Mutations in a minibinder against a Sphingomonas thioredoxin domain-containing protein

Target, a thioredoxin domain-containing protein from Sphingomonas: MPGGHDHGAVAPGIAQLGGAFAFSDTVGRTIAQADFRGRWTLLFFGYSRCRASCPIAIPKMVRTADLLRQSGVAARAMFVDIDVPPLGVMRFRRPGAAAAMAGHSGHAHGHGELDRVAAMRALAKAYDGKLIVATGTRAQLSAATRAFAVAREHIPPRPGELGHSINHSSLIYFLAPDTRVAGYAMHDQSVADIERTLRQLARMT

Starting minibinder: MTRSVKARIVMKLEKFVGRRSPKVSPEFFQEFFSLKAGFFNSDDFSEELLEELLKDVRALVDRAKGIDKEAFERLEREVRRH

Predicted structure:
Amino acid sequence: MPGGHDHGAVAPGIAQLGGAFAFSDTVGRTIAQADFRGRWTLLFFGYSRCRASCPIAIPKMVRTADLLRQSGVAARAMFVDIDVPPLGVMRFRRPGAAAAMAGHSGHAHGHGELDRVAAMRALAKAYDGKLIVATGTRAQLSAATRAFAVAREHIPPRPGELGHSINHSSLIYFLAPDTRVAGYAMHDQSVADIERTLRQLARMT
Amino acid sequence: MTRSVKARIVMKLEKFVGRRSPKVSPEFFQEFFSLKAGFFNSDDFSEELLEELLKDVRALVDRAKGIDKEAFERLEREVRRH
Repeated sequence: MPGGHDHGAVAPGIAQLGGAFAFSDTVGRTIAQADFRGRWTLLFFGYSRCRASCPIAIPKMVRTADLLRQSGVAARAMFVDIDVPPLGVMRFRRPGAAAAMAGHSGHAHGHGELDRVAAMRALAKAYDGKLIVATGTRAQLSAATRAFAVAREHIPPRPGELGHSINHSSLIYFLAPDTRVAGYAMHDQSVADIERTLRQLARMT
Repeated sequence: MTRSVKARIVMKLEKFVGRRSPKVSPEFFQEFFSLKAGFFNSDDFSEELLEELLKDVRALVDRAKGIDKEAFERLEREVRRH
């Protein structure tokens, strides 16, 4: 096999074109590819301080997964923060006066890692266990973005502005119960359309 | 081209397809995902690879009844100007 770069896996599925993947949860535990077996996962890649597509995608994923479960389809929602290395080594510090004073992601100096940890935990808490919030080591996130073909572009702040952003694919990925990426929906589609798209893909698998 | 340019191209194609998701078949959608994954994950940054991608996506668009071919042609021109 010369030039295997553009040769997807000979095997069966779209996701195998990019290889294996794993993530780290907010306490540093590995979420391996095998842990996705047996249910659909609606998966969005973003960053926890994102003010654009993440606030739109996440509620729709959670609602869609809930509707699917109500109808007997095993499904869950997952958000992966691709901005920085995993938070598993970050000990919970005192709830910082800076974090309490900051209030949102527009605050950039000296506290970026703590703000990220706080944002991820706040996100998980806001959805009361209905959203898996994960990240990964640099190696894990590199492998995952290849496996899902996540397009992303870092956008540096303008002079005088706080923080940076990541321009990335605004896709809700559908990870099938056999752990393949079966397809996707756009983050701004209606819950009804997202559910319909997943059900169409499920009939093909 | 650069990785950043590849990302912008992929995001434009994803948006085009995603806005038409209720109108396209699941087969179209899966074929498109395979094409974008092959393009984005490739270590080939040549304009030739971009033209291969556009040719293959155009073939999908041409087979998909009800997709505005002029809209895709405009997207192709935009993408080529990266």

All structures and outcomes below were predicted by computation, and none was tested experimentally.

(1) The first candidate, A7V in binder helix 1, showed no departure from the starting design in predicted affinity. Alanine had only grazed target A151 and R152, whereas valine rested against both and reached target E153. Binder F33 meanwhile lost its contact with target I14. The added packing apparently brought no net benefit, and the starting design remained the running best.

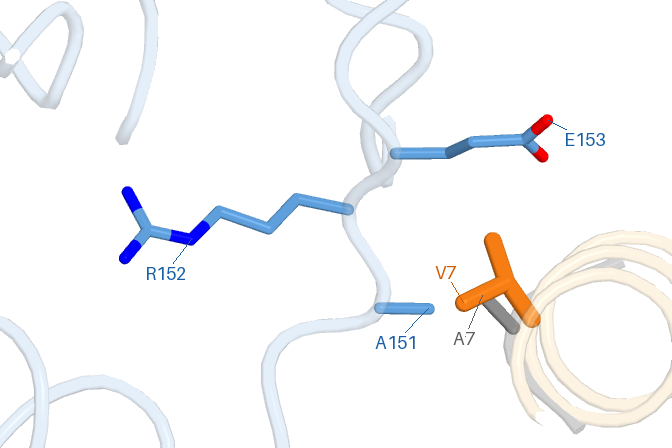
A7V is shown near target A151, R152 and E153, with the old side chain gray, the new one orange and target residues blue. These views use one predicted model apiece and draw its polar contacts as dashes; the text goes by what most predictions agree on, which may be fewer bonds.

(2) Following M11S in helix 1, the binder was expected to bind about as tightly as the running best. Methionine had lain against target A151, N167 and H168, while serine made no lasting contact. Other interactions also lapsed, including the salt bridge from binder R8 to target E153. New hydrogen bonds, from binder E14 to target Y173 and from the binder R19 backbone to target Q189, may have compensated. M11 was retained.

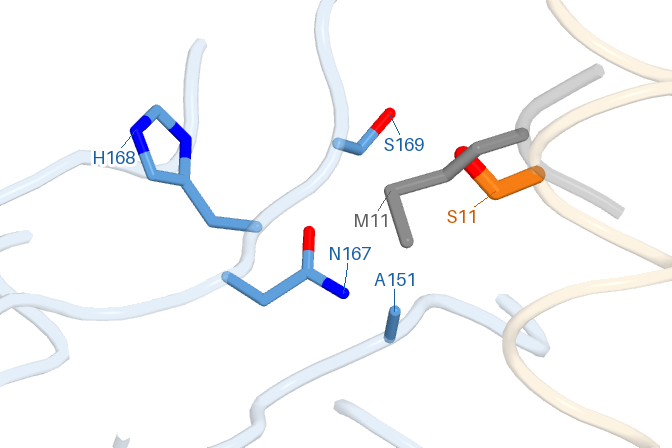
M11S is shown with target A151, N167, H168 and S169.

(3) Versus the running best, G18E in helix 1 was predicted to bind worse. Glycine had sat just within reach of target M186 and Q189. Glutamate pressed against M186, and the binder shifted on the target, suggesting that this close approach left little room for a long, charged side chain. The mutation was dropped.

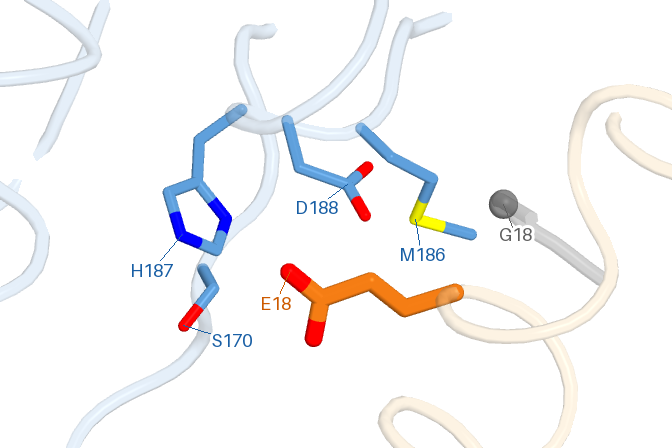
G18E is shown with target S170, M186, H187 and D188.

(4) In terms of predicted binding, F40L in helix 2 made the binder superior to the running best. Phenylalanine had covered target loop residues V150 and A151, while leucine settled against A149 and A151. Binder Q30 also gained a hydrogen bond to the backbone of target V181. The smaller, branched hydrophobic side chain may have fitted the loop better than a flat ring. This candidate became the running best.

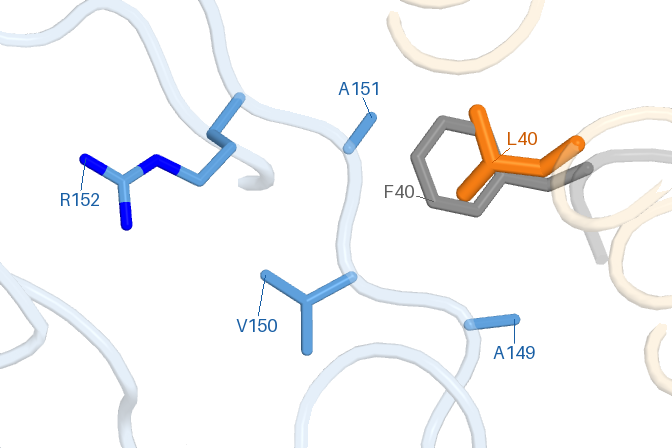
F40L is shown with target A149, V150, A151 and R152.

(5) Under R19N in helix 1, the modelled interface became neither stronger nor weaker. Arginine had formed a salt bridge with target D188, whereas the shorter, neutral asparagine only brushed target M186, D188 and Q189. The charge pair therefore seemed to contribute little. The mutation was not carried forward.

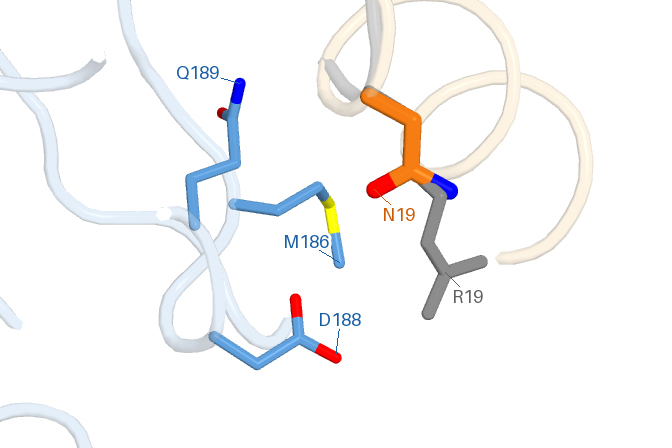
R19N is shown with target M186, D188 and Q189.

(6) The computed affinity of K15R, also in helix 1, was about that of the running best. Both lysine and arginine leaned on target strand residue M186, probably through the hydrocarbon stretch that each carries below its positive charge. K15 was kept.

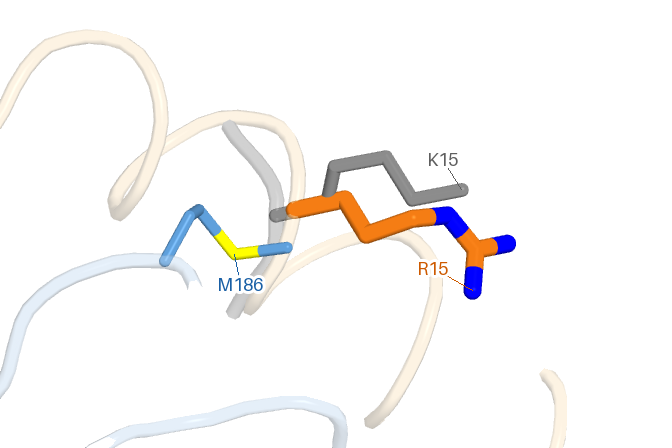
K15R is shown beside target M186.

(7) Following L35W in helix 2, predicted binding was about as tight as that of the running best. Neither side chain engaged the target steadily, so the larger ring added no stable contact. Binder F29 lost its packing against target T197, and binder Q30 its hydrogen bond to the target A182 backbone, without evident cost. L35 stayed.

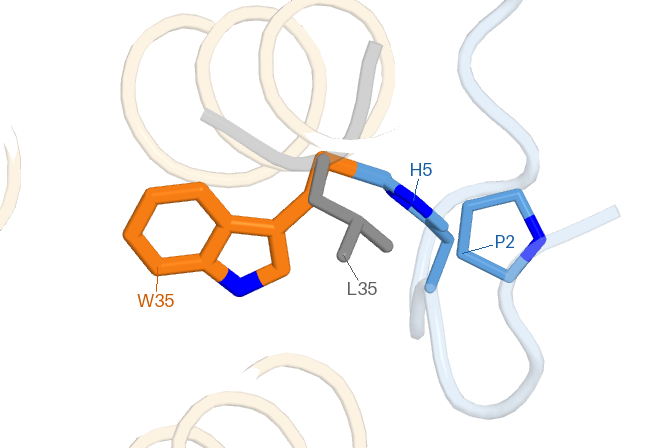
L35W is shown with target P2 and H5.

(8) Versus the running best, E14F in helix 1 was predicted to bind far worse. Glutamate had hydrogen-bonded to target loop residue S169 and lain against target strand residue L171. With phenylalanine, the binder could not be placed reliably on the target. The ring could not supply that hydrogen bond, which was a plausible cause, and the candidate was discarded.

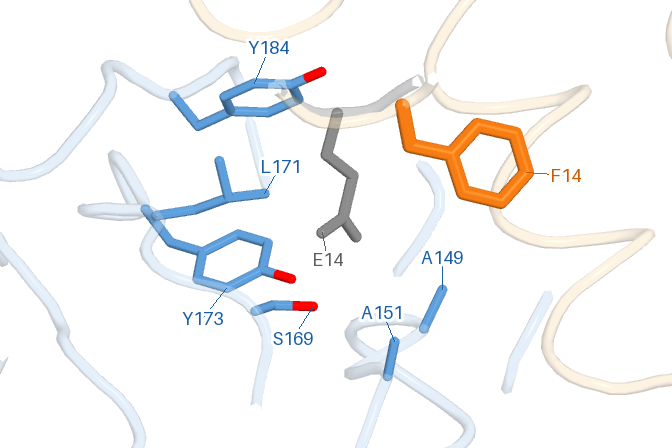
E14F is overlaid on the earlier design's pose, near target S169, L171, Y173 and Y184.

(9) In terms of modelled binding, A7W left the binder inferior to the running best. Tryptophan turned alanine's marginal contacts into packing against target A151, R152 and E153, as valine had. However, binder S4 parted from target E153, and binder S21 and the G18 backbone lost hydrogen bonds to target Q189. The much bulkier ring may have disturbed the seating of helix 1. A7 was retained.

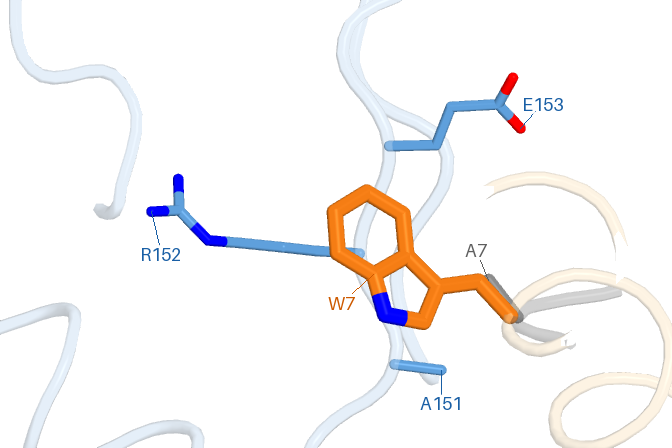
A7W is shown with target A151, R152 and E153.

(10) Under M11Y, the predicted interface became weaker than in the running best. Methionine's packing against target A151, N167 and H168 gave way to glancing contacts with target A151, H168, S169 and S170, and the binder G18 backbone lost its hydrogen bond to target Q189. Since serine had shed the same packing without penalty, a poor fit of the rigid ring seemed the likelier cause. The mutation was rejected.

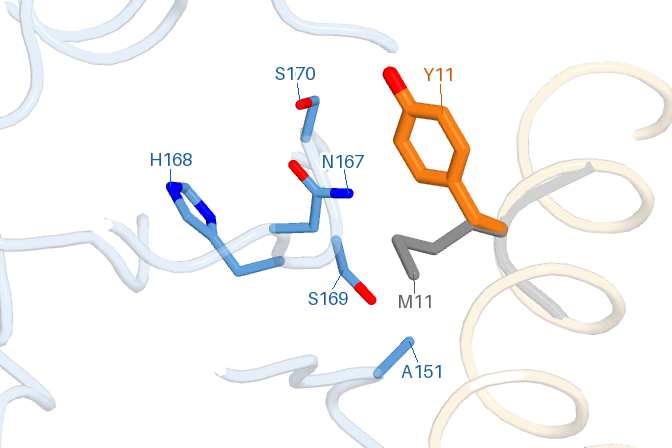
M11Y is shown with target A151, N167, H168, S169 and S170.

(11) For R8K in helix 1, computed affinity showed no real departure from the running best. Lysine gave up arginine's packing against target strand residue E153 but preserved the salt bridge, and binder S4 gained a hydrogen bond to the same glutamate. Either positive side chain appeared adequate, and R8 remained.

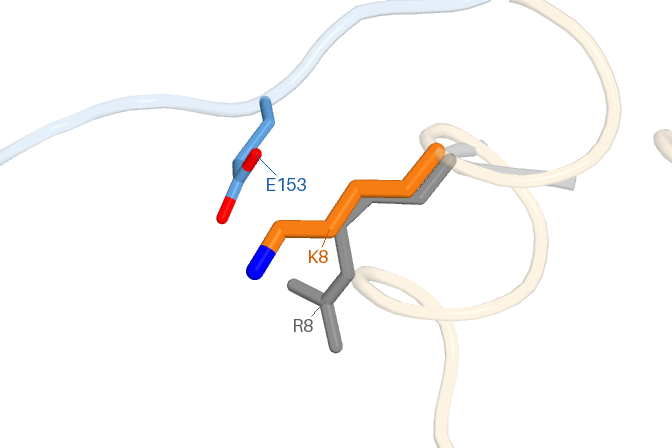
R8K is shown beside target E153.

(12) Following E14L, the binder was expected to bind far less tightly than the running best. No dependable binding arrangement emerged. Leucine could in principle have packed against target L171 as glutamate had, but could not hydrogen-bond to target S169. The result suggested that aromatic bulk alone did not explain the effect of E14F. Glutamate was kept.

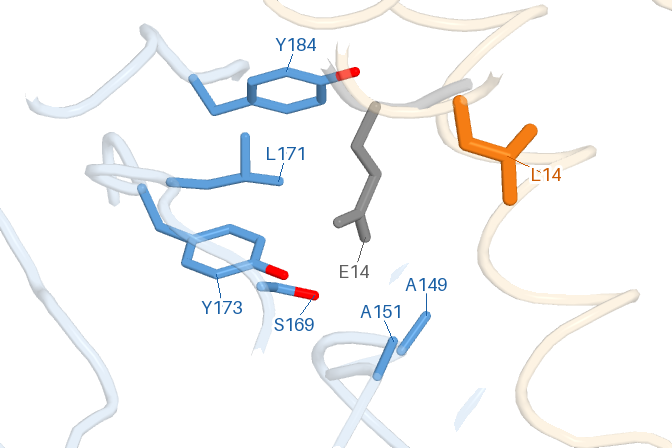
E14L is overlaid on the earlier design's pose, near target S169, L171, Y173 and Y184.

(13) Versus the running best, M11Q was predicted to bind about equally well. Glutamine kept the contact with target A151 and replaced methionine's packing against target N167 and H168 with a hydrogen bond to N167. A flexible polar side chain of similar length thus seemed an even exchange, and it was not adopted.

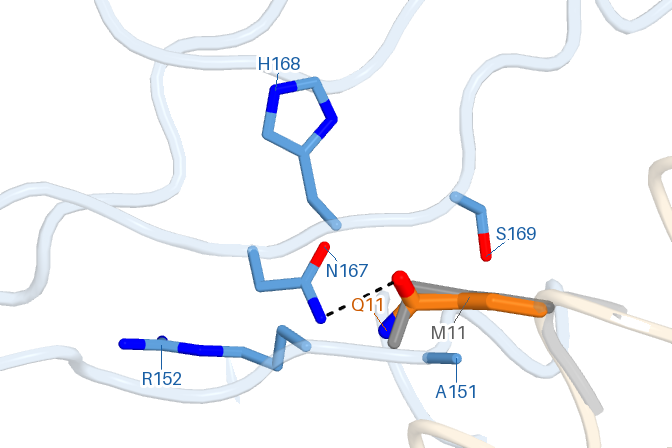
M11Q is shown with target A151, R152, N167, H168 and S169.

(14) In terms of predicted binding, E14Y made the binder far inferior to the running best. Its position on the target became uncertain, so no new contacts could be assigned. Tyrosine can form hydrogen bonds, but a neutral hydroxyl at the end of a large ring was apparently no substitute for the carboxylate beside target S169. The candidate was set aside.

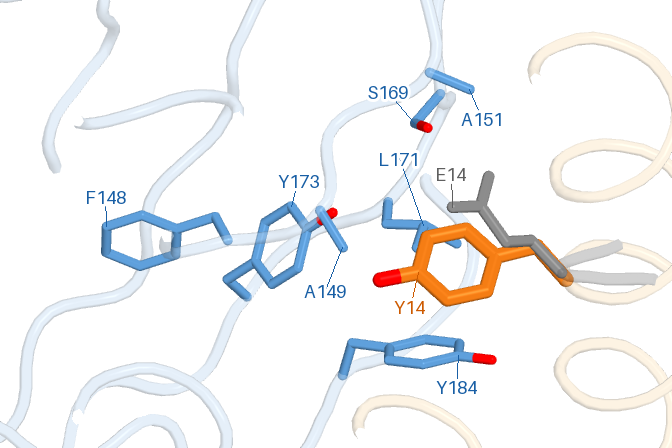
E14Y is overlaid on the earlier design's pose, near target F148, S169, L171, Y173 and Y184.

(15) Under E14H, the modelled interface became far weaker than in the running best. Histidine, although polar and smaller than tyrosine, also yielded no trustworthy complex. Together, the mutations at this position suggested that the site at target S169 and L171 depended on glutamate's charge, shape or hydrogen-bond geometry, without distinguishing among them. E14 was again retained.

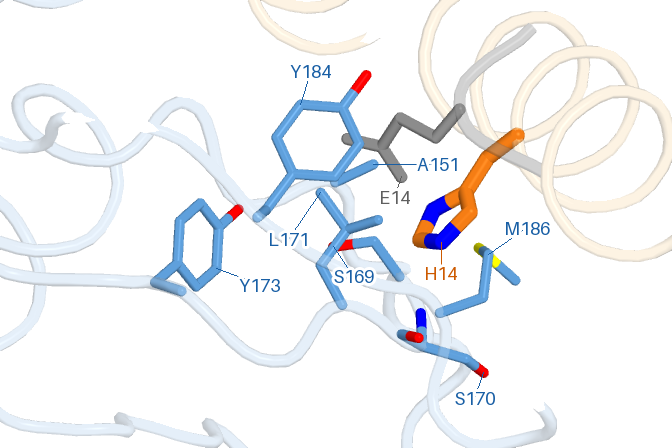
E14H is shown with target S169, S170, L171, Y173 and Y184.

(16) The predicted affinity of F33L, in helix 2, was an improvement over the running best. Phenylalanine had contacted target F148, Y173 and V181, whereas leucine lay against target loop residue L17 and strand residue Y184. The position stayed hydrophobic but changed partners, and the smaller side chain may have let the helix sit more comfortably. F33L joined F40L in the running best.

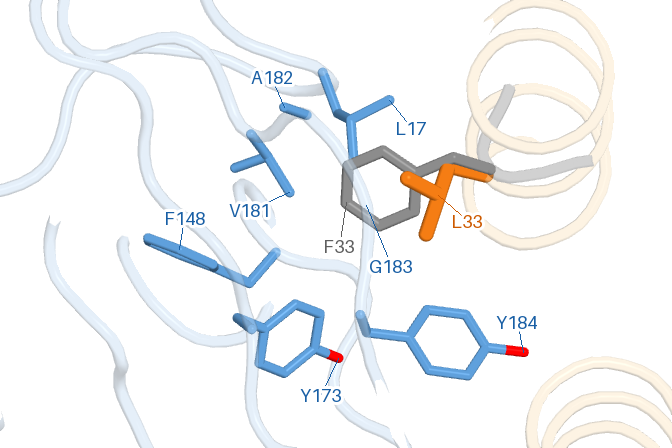
F33L is shown with target L17, F148, Y173, V181 and Y184.

(17) Following F29M in helix 2, the binder was expected to bind more tightly than the running best. Methionine preserved phenylalanine's packing against target G183 and Y184 and exchanged T197 for L201 on the adjacent target helix. The binder G18 backbone gained a hydrogen bond to target Y184, and binder P22 and P26 gained contacts with target R196 and Q200, respectively. A flexible hydrophobic chain may have fitted better between strand and helix. The mutation was kept.

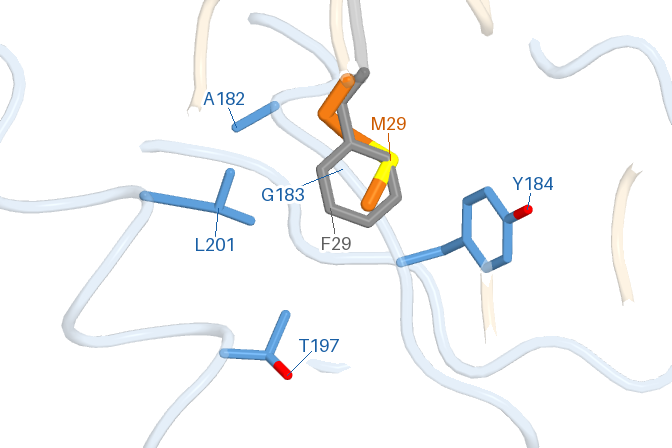
F29M is shown with target G183, Y184, T197 and L201.

The best design overall carried F29M/F33L/F40L and was predicted to bind far better than the starting design.

Final minibinder: MTRSVKARIVMKLEKFVGRRSPKVSPEFMQEFLSLKAGFLNSDDFSEELLEELLKDVRALVDRAKGIDKEAFERLEREVRRH

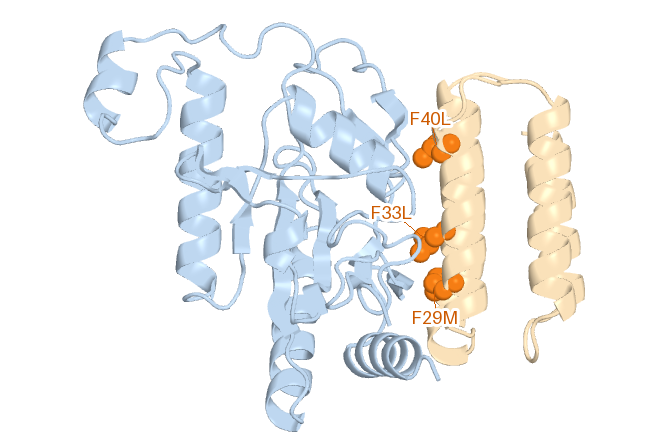
The final complex is shown with the target pale blue, the binder pale orange and the side chains that differ from the start as orange spheres.

On binder helix 2, the predictions favored medium-sized, nonaromatic hydrophobic side chains over phenylalanine at three positions: methionine at 29 against target G183, Y184 and L201, leucine at 33 against target L17, G183 and Y184, and leucine at 40 against the target loop from A149 to A151. Binder Q30, K36 and N41 hydrogen-bonded to the target backbone around them, but were never varied.

On binder helix 1, the predictions most strongly favored keeping glutamate at 14, facing target S169 and L171, where leucine and aromatic replacements were very costly. They also favored a small residue at 7 over tryptophan, methionine, glutamine or serine at 11 over tyrosine, and glycine at 18 over glutamate, which argued against crowding this face. Either arginine or lysine served at 8, opposite target E153, while the mutations tried at binder positions 15, 19 and 35 offered no predicted gain.